Interviewer: An arginine on a target helix sits at the heart of this site, within hydrogen-bonding reach of two binder helices. The target is PurQ, a subunit of phosphoribosylformylglycinamidine synthase from Pyrococcus furiosus, and the binder is a 91-residue minibinder.

The target sequence is MVKFAVVVFPGTNCDFETVEAIKRAGGKAERVWYKDSIKDYDGVVIPGGFSYADYLRAGAIAARQRIMEEIRELAEEGRPILGICNGFQILTEAGLLPGALRPNKIPRFLCKWVHLKVVDVRTPFTYLYEEGEVVRMPIAHAEGNYYIDDPSKVRIVFQYSDEKGSITEEANPNGSVLNIAGVANMEGNILGMMPHPERASHYFLGSEDGLKVFKGMVEWVRS

The starting binder is SRADESRYAALYLLMKFQNFLGYKFGDDFREVMEVYSELYNFVKDNVNEIPITEDDVEEGIRELIEEGKYRTAREAGEAFKRYIRRLIGRR

This is the structural model for those sequences.
């Protein structure tokens, strides 16, 4: 039985959808408070969170060093680690992914559906997609503007695109470098992404295009 | 099941309303992000008790988004909570 920790910080949101998405993927998920241990889990999801200002204080003060050290240890064992939205930001601040998330180019909270091109299908999170597949997932952020000075230090996994998969300036909602929506470390087992696959995991939510992220994680660990 | 349908209906209405908040009040992003989280937690805390149907979603979109008039994201968020409480009280 494959079991995932869904990490809960003060102000975490979308943890309910994350648990449900993992269950629909055939796995087991438990919400785990950030002060508790995650050593016995097969993988980790850090879901999105609350306001920008609260995140900065929580990130600086939280016991992130303890739980982030356990996350680093699980990553070194090859376990899948997924950071969604605020979770992606936490991964970059902890040094588990390079780069940084900056304020959106137009300083505004964005909450809408976007199209994404799946660029790298050789990760636990994406091997169930076809390369170049165009998917729909929602975004909800004010600081999704990903920056990295040397893109060769990451694997680009998702790019904001139009509905046909074209990487255009118009399709980029936040000014991220190279239209990046999600990146993985070079080993491929740590993924950070700004779009919310857990909110695209059931047809009633408007799309099931995100469910394969969780199915990939579950099948990867099971094998 | 009926419980699963009600949960997904509640989440869908929440998502539609959160999109509306971002669209309408996104320039005041700090307040919008606070209200976003408050509404998420409100729905999560009540998700198994909200007797919401597809008709309630359609009515909610019309009443809260199409016809609603708000000066701030916080006013809009209070209207959302009142709508949900009305559905809960219908039981």
């Amino acid at each position: 039985m494959v079991k995932f920790a869904v990490v809960v910080f003060p102000g975490t949101n979308c943890d309910f959808e994350t648990v449900e998405a993992i269950k629909r993927a055939g796995g087991k998920a438990e919400r785990v408070w950030y002060k508790d241990s995650i050593k016995d889990y097969d993988g980790v999801v850090i879901p999105g969170g609350f306001s920008y200002a609260d995140y900065l204080r929580a990130g600086a003060i939280a016991a992130r060093q303890r739980i982030m050290e356990e996350i680093r240890e699980l990553a070194e064992e090859g376990r899948p680690i997924l950071g969604i939205c605020n979770g992606f930001q936490i991964l970059t601040e902890a040094g588990l992914l390079p780069g940084a998330l900056r304020p959106n180019k137009i300083p505004r909270f964005l909450c809408k559906w976007v199209h994404l091109k799946v660029v790298d299908v050789r990760t636990p999170f994406t091997y169930l997609y076809e390369e170049g597949e165009v998917v729909r997932m929602p975004i909800a952020h004010a600081e999704g503007n990903y920056y990295i000075d040397d893109p060769s230090k990451v694997r680009i996994v998702f790019q904001y695109s139009d509905e046909k998969g074209s990487i255009t300036e118009e399709a980029n909602p936040n000014g991220s470098v190279l239209n990046i929506a999600g990146v993985a470390n070079m080993e491929g087992n740590i993924l950070g992404m700004m779009p919310h696959p857990e909110r695209a995991s059931h047809y009633f939510l408007g799309s099931e295009d995100g469910l394969k992220v969780f199915k990939g994680m579950v099948e990867w660990v099971r094998s | 099941s009926r419980a699963d349908e009600s949960r997904y209906a509640a989440l869908y209405l929440l998502m539609k309303f959160q999109n509306f908040l971002g669209y309408k009040f996104g320039d005041d992003f700090r307040e919008v992000m606070e209200v976003y989280s408050e509404l998420y937690n409100f729905v999560k805390d009540n998700v198994n008790e909200i007797p919401i149907t597809e008709d309630d979603v359609e009515e909610g979109i019309r009443e809260l988004i199409e016809e609603g008039k708000y000066r701030t994201a916080r006013e809009a968020g209070e209207a959302f909570k009142r709508y949900i409480r009305r559905l809960i009280g219908r039981r």

How do they meet?

Designer: That arginine, R199, hydrogen-bonds to binder Q18 on helix 1 and Y36 on helix 2, while the loop between those helices runs along target R108 and F109. However plausible they sound, these structures and all the binding effects are predictions, not measurements.

Interviewer: What happens with F29I, in helix 2?

Designer: It is predicted to be highly advantageous, and this candidate becomes the parent for further substitutions. Phenylalanine lies against target F109 and A142, whereas isoleucine meets P107 and R108. The smaller, branched side chain may fit this target loop more comfortably.

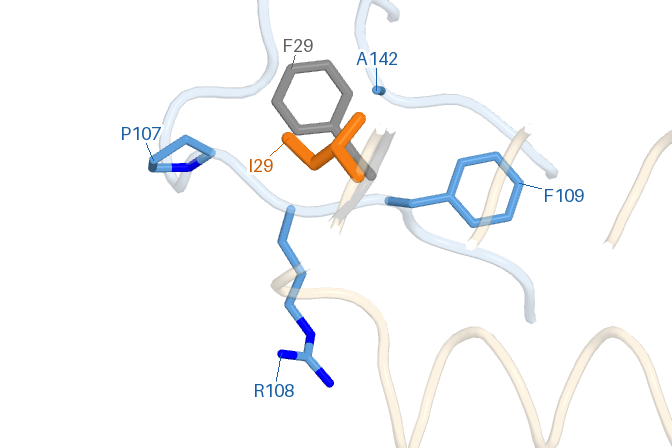
F29I near target P107, R108, F109 and A142, with the old side chain gray, the new one orange and target residues blue. Dashes in these pictures mark polar contacts in a single prediction; the discussion ignores those that don't recur across predictions.

Interviewer: And Y12W, in helix 1?

Designer: The prediction is that it is tolerated, with no clear gain, so the parent stays. Tyrosine touches target F204 and L205; tryptophan keeps only F204. Either aromatic ring seems acceptable beside this hydrophobic patch.

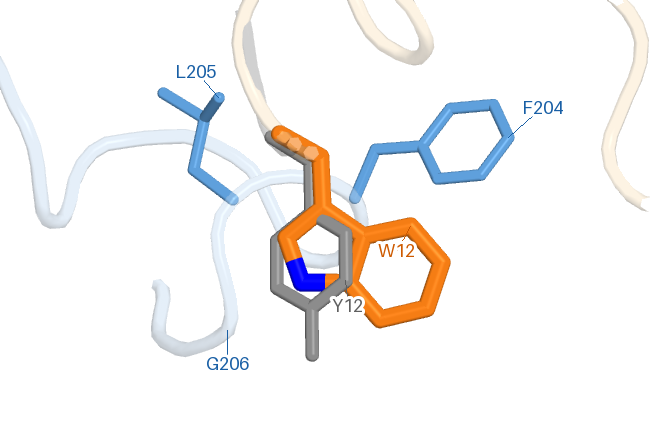
Y12W beside target F204, L205 and G206.

Interviewer: What about M15N, G22S and M33E together?

Designer: They are predicted to be severely damaging. In the parent, M15 contacts target W113, R199 and L205, the G22 backbone bonds to target R108, and M33 rests on target F50 and F109. The candidate cannot be placed reliably. Making both methionines polar could be responsible, but no substitution is isolated.

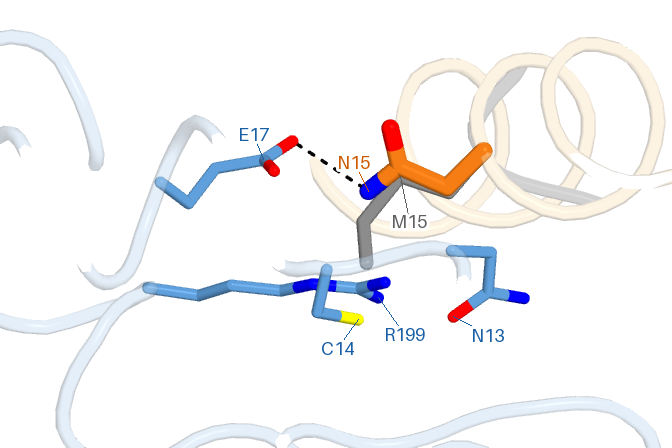
M15N, with the old binder laid onto the new pose, near target N13, C14, E17 and R199.

Interviewer: How does S37Y fare in helix 2?

Designer: It is computed to be damaging. Serine hydrogen-bonds to target N13. Tyrosine instead bonds to the backbone of target G11 and T12 and presses against them, N13 and F50. These broader contacts don't explain the setback.

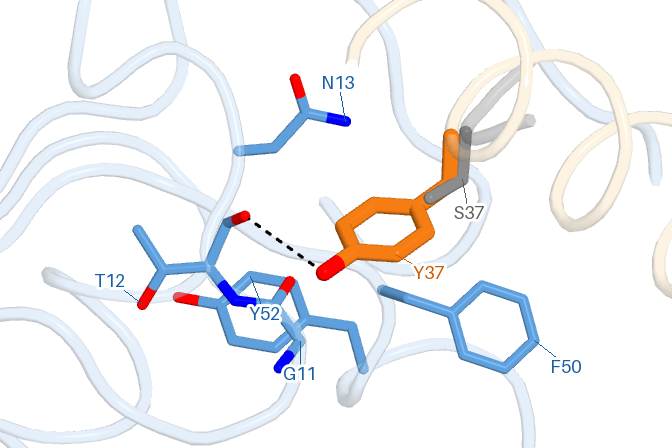
S37Y among target G11, T12, N13, F50 and Y52.

Interviewer: And M15Q alone?

Designer: Probably damaging, though the prediction leaves doubt. Glutamine only grazes target W113, P138, R199 and L205, where methionine makes firmer contact. A polar amide may be a poor replacement for a flexible, hydrophobic chain here.

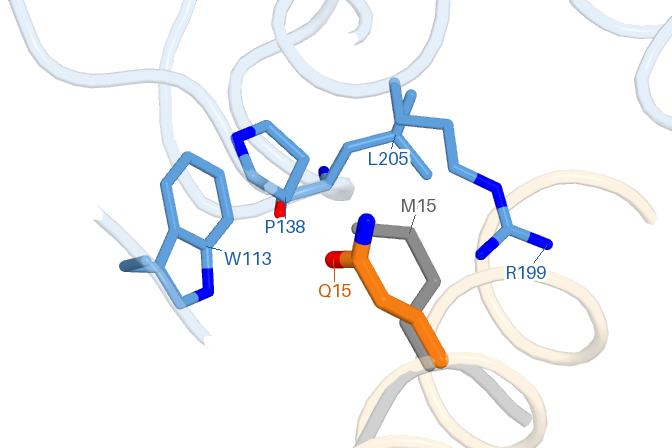
M15Q near target W113, P138, R199 and L205.

Interviewer: What comes of Q18W, R30V and Y40W?

Designer: This candidate is predicted to be very damaging, and its placement is uncertain. The parent's Q18 bonds to target R199, and its Y40 hydrogen-bonds along target C14 to E17, while its R30 merely brushes the target. Bulky tryptophans might disrupt those polar contacts, though the blame cannot be divided.

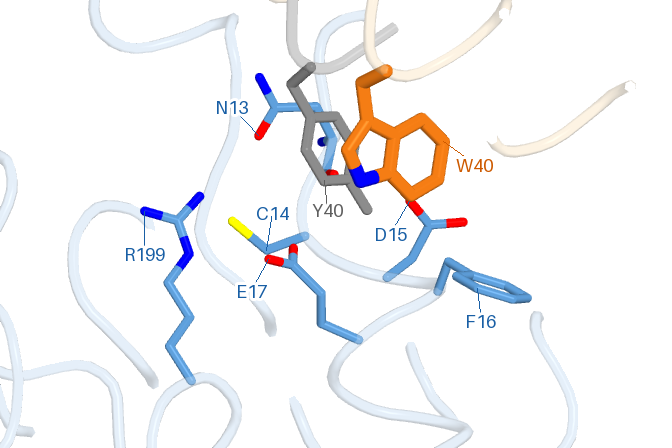
Y40W with target N13 through E17 and R199.

Interviewer: Take D27N, I29F and Y36W.

Designer: Strongly damaging in the predictions, with no dependable binding arrangement. The substitutions remove the charge that pairs with target R108, restore the less favored phenylalanine, and replace a tyrosine that lies on target F109, C111 and A140 while bonding to R199. Each could contribute.

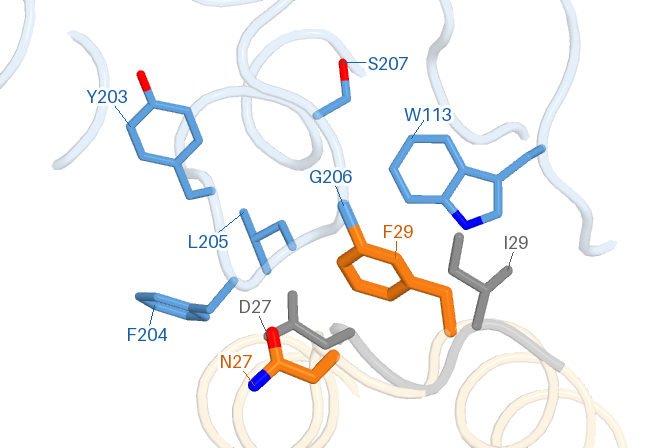
I29F and D27N, with the old binder laid onto the new pose, near target W113 and Y203 through S207.

Interviewer: What does M33W do by itself?

Designer: It is predicted to be severely damaging. Methionine fits against target F50 and F109, but with tryptophan the binder has no convincing placement. Hydrophobicity alone seems insufficient; the space may require a slender, flexible chain.

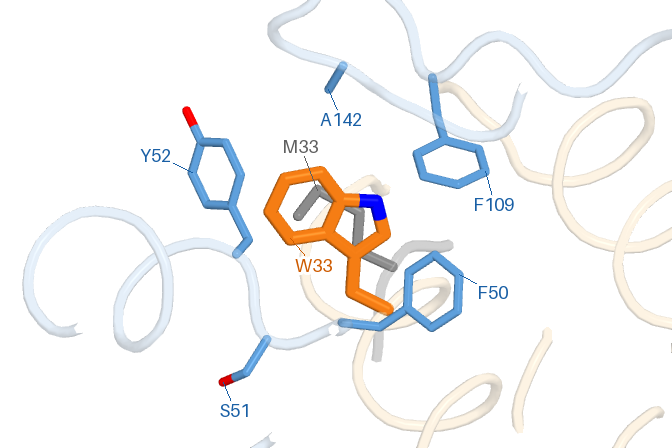
M33W near target F50, Y52, F109 and A142.

Interviewer: And Y23N, G26E and E34W?

Designer: The combination is expected to be very damaging. Binder E26 keeps the loop's backbone bond to target F109 and adds a salt bridge to R108, but binder positions 22 and 23 lose their backbone bonds to that arginine. Binder N23 only skims target C111, and position 34 has no lasting contact either way. The new charge pair apparently cannot compensate.

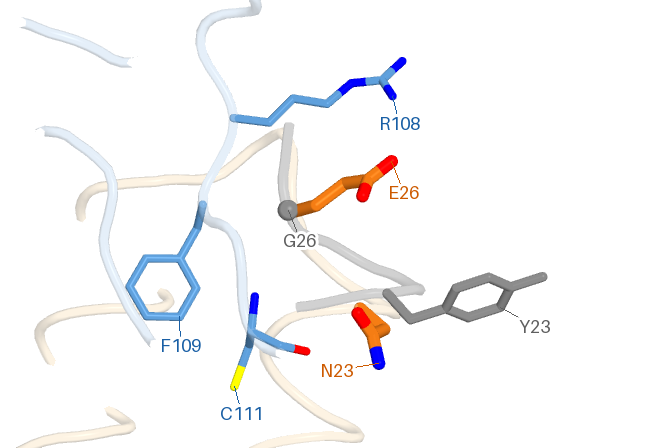
G26E and Y23N beside target R108, F109 and C111.

Interviewer: How about G26D alone?

Designer: That is predicted to be highly damaging too. Glycine bonds backbone to backbone with target F109, while the aspartate candidate yields no trustworthy complex. The binder loop may need a shape that glycine adopts most easily.

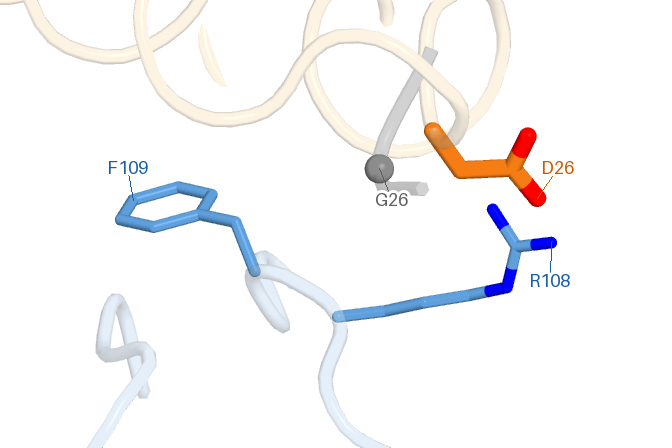
G26D next to target R108 and F109.

Interviewer: What about Y12W, M15V and Q18F, all in helix 1?

Designer: Together they are computed to be severely damaging, leaving the new contacts uncertain. Y12W alone is tolerated, so suspicion falls on the others. Valine may not reach methionine's target partners, and phenylalanine cannot reproduce glutamine's hydrogen bond to target R199.

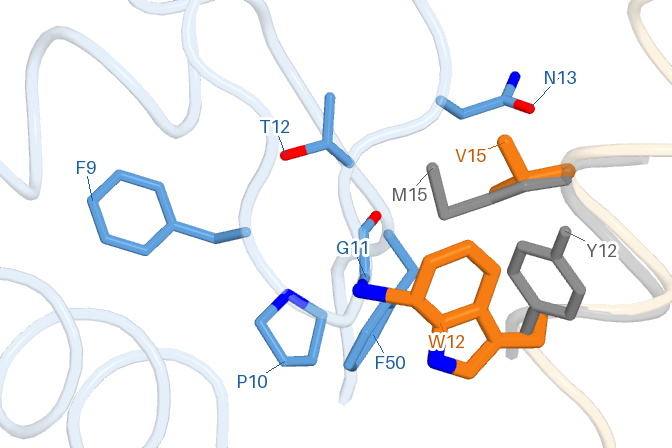
Y12W and M15V, with the old binder laid onto the new pose, near target F9 through N13 and F50.

Interviewer: And N19Q, on the same helix?

Designer: It is predicted to be advantageous and gives the new parent. Asparagine contacts target C111, and glutamine reaches K112 as well. The extra methylene plausibly lets it lie further along that strand.

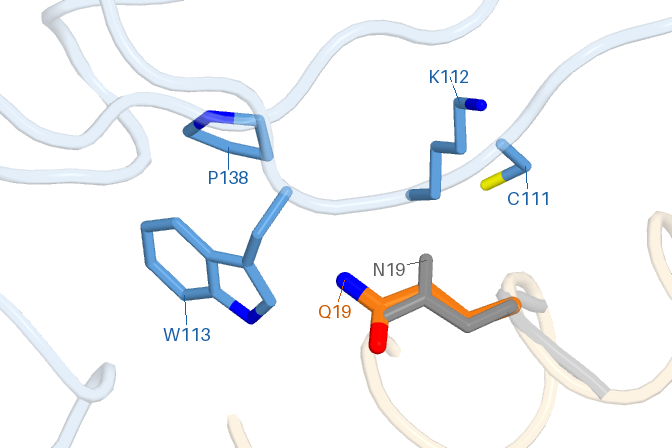
N19Q with target C111, K112, W113 and P138.

Interviewer: What follows from A9L, Q19E and Y40Q?

Designer: The set is predicted to be slightly advantageous, and all three carry forward. Leucine reaches target F204, where alanine has no steady contact, while glutamate touches the target's C111 strand more lightly than glutamine. Binder Q40 trades tyrosine's network for hydrogen bonds to target E17, R199 and the N13 backbone. No single substitution can claim the gain.

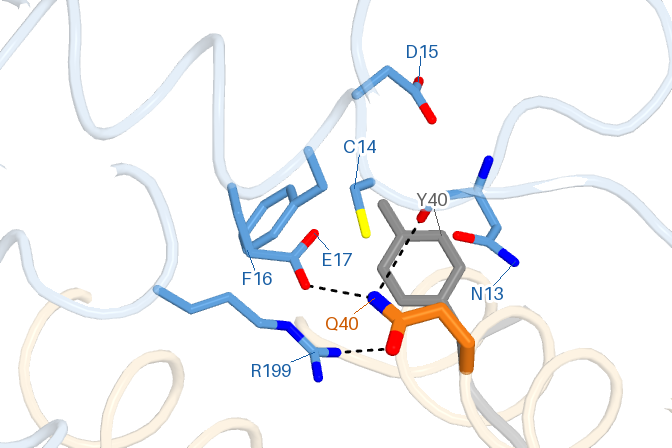
Y40Q among target N13 through E17 and R199.

Interviewer: How do E19Q, K44R and E54P compare with that parent?

Designer: They are tolerated, with about the same predicted result, so the parent stands. Glutamine regains closer contact with target C111 and K112. Arginine, like lysine, pairs with target D15 and leans on F16. Proline, in helix 3, gives up only a faint touch on target F204.

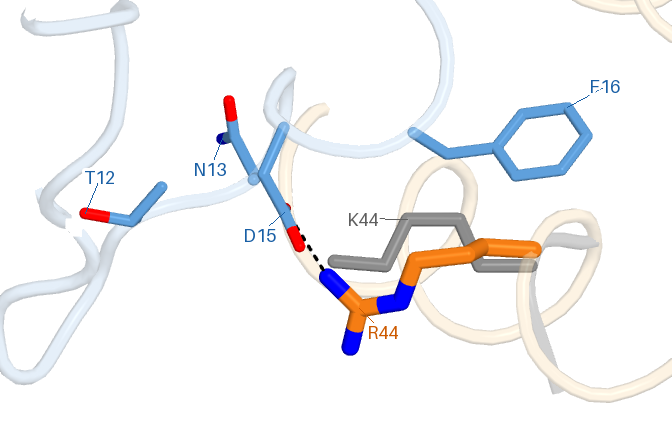
K44R near target T12, N13, D15 and F16.

Interviewer: And D4E, early in helix 1?

Designer: It is predicted to be neutral and is not kept. Aspartate has no regular target partner. The longer glutamate approaches the like charge of target E20, apparently at little net cost.

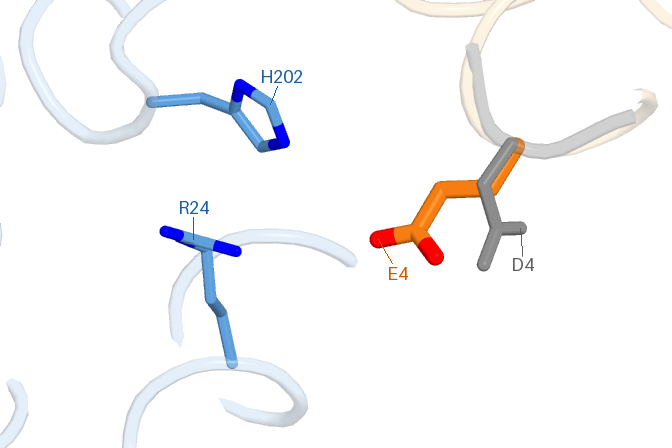
D4E with target R24 and H202.

Interviewer: What about I29P, N41D and K44R in helix 2?

Designer: The predictions make them damaging. Proline keeps target R108 and gains Y52 but loses P107 and A142. Binder position 41 hardly meets target N13 either way, and R44 retains the salt bridge to target D15. Proline's altered packing or constrained backbone is a reasonable suspect, but is not isolated.

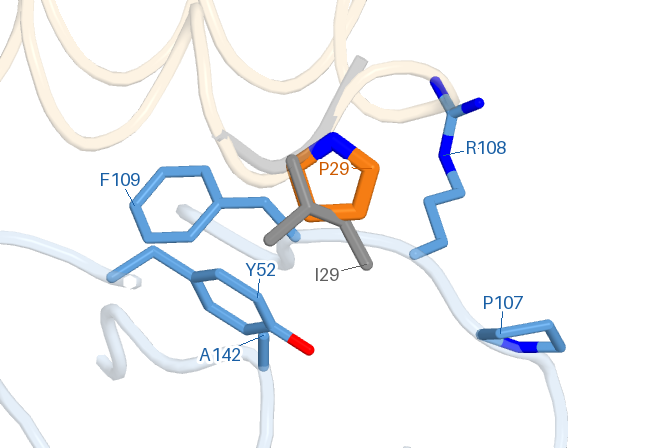
I29P near target Y52, P107, R108, F109 and A142.

Interviewer: What is the effect of E19N?

Designer: It is predicted to be damaging. Glutamate lightly spans target C111, K112 and W113, whereas asparagine contacts only C111. Taken with N19Q, this suggests that reach matters more than charge here.

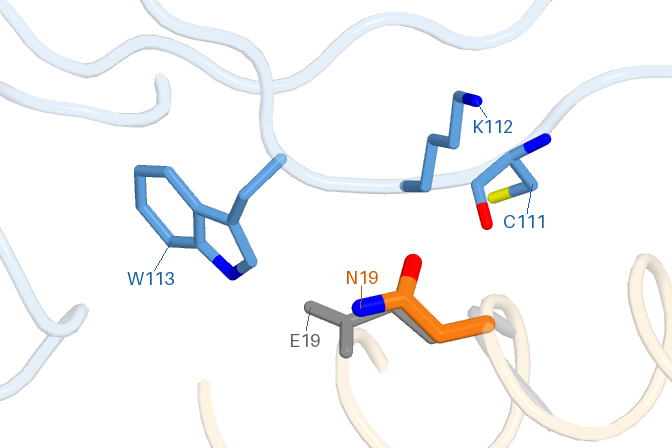
E19N beside target C111, K112 and W113.

Interviewer: And G26Q, in the loop?

Designer: This substitution is also computed to be damaging. Glutamine preserves the backbone bond to target F109 and rests on R108, but binder G22 and Y23 lose their backbone bonds to that arginine. Even an uncharged side chain seems to disturb the turn.

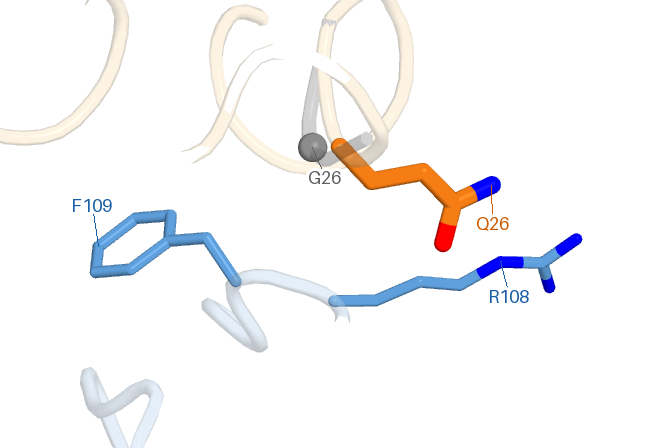
G26Q next to target R108 and F109.

Interviewer: How do Y8R, M15D and R30V fare?

Designer: They are predicted to be strongly damaging. Arginine keeps tyrosine's contacts with target H202 and F204 and bonds to Y203, but loses L205. Aspartate bonds to target W113 instead of lying against R199 and L205. Valine gains target Y55, while binder E5 and L9 leave target F204. Lost hydrophobic packing along helix 1 may outweigh the additions.

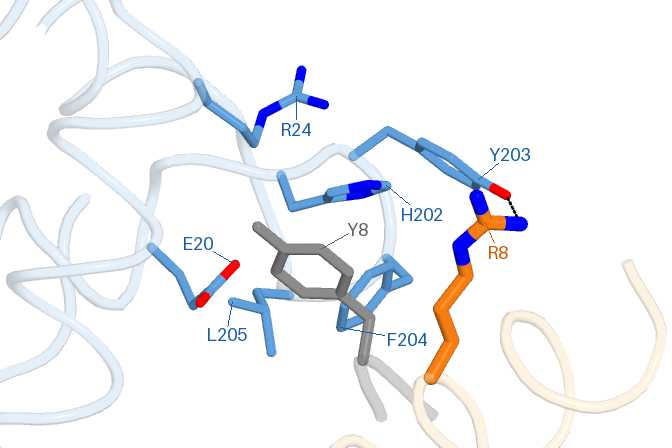
Y8R near target E20, R24 and H202 through L205.

Interviewer: Which candidate ranks highest overall?

Designer: The one carrying A9L, N19E, F29I and Y40Q relative to the start. Together these are predicted to be highly advantageous, with a confidently modelled interface.

Its sequence is SRADESRYLALYLLMKFQEFLGYKFGDDIREVMEVYSELQNFVKDNVNEIPITEDDVEEGIRELIEEGKYRTAREAGEAFKRYIRRLIGRR

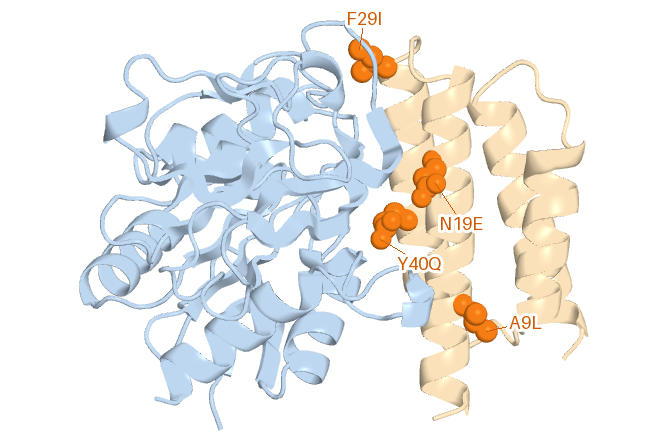
The whole final complex, with the target pale blue, the binder pale orange and the A9L, N19E, F29I and Y40Q side chains as orange spheres.

Interviewer: So what does this target want from a binder?

Designer: On helix 1, the predictions favor a hydrophobic face against target F204 and L205, built from binder Y8, L9, L11, an aromatic at 12 and methionine at 15. At binder position 19, they favor the reach of glutamine or glutamate over asparagine.

Around target R199, the preferred design offers hydrogen bonds from Q18, Y36 and Q40. It also matches charges, pairing binder R7, D27 and K44 with target E20, R108 and D15. Beside the target loop from P107 to F109, the predictions favor glycine at binder position 26, isoleucine at 29 and methionine at 33.

They argue against adding a side chain at 26, placing phenylalanine at 29, tryptophan at 33 or tyrosine at 37, and probably against polar residues at 15. Extra contacts alone are no guide: the favored binder keeps its loop's backbone hydrogen bonds and fits each side chain to the space available.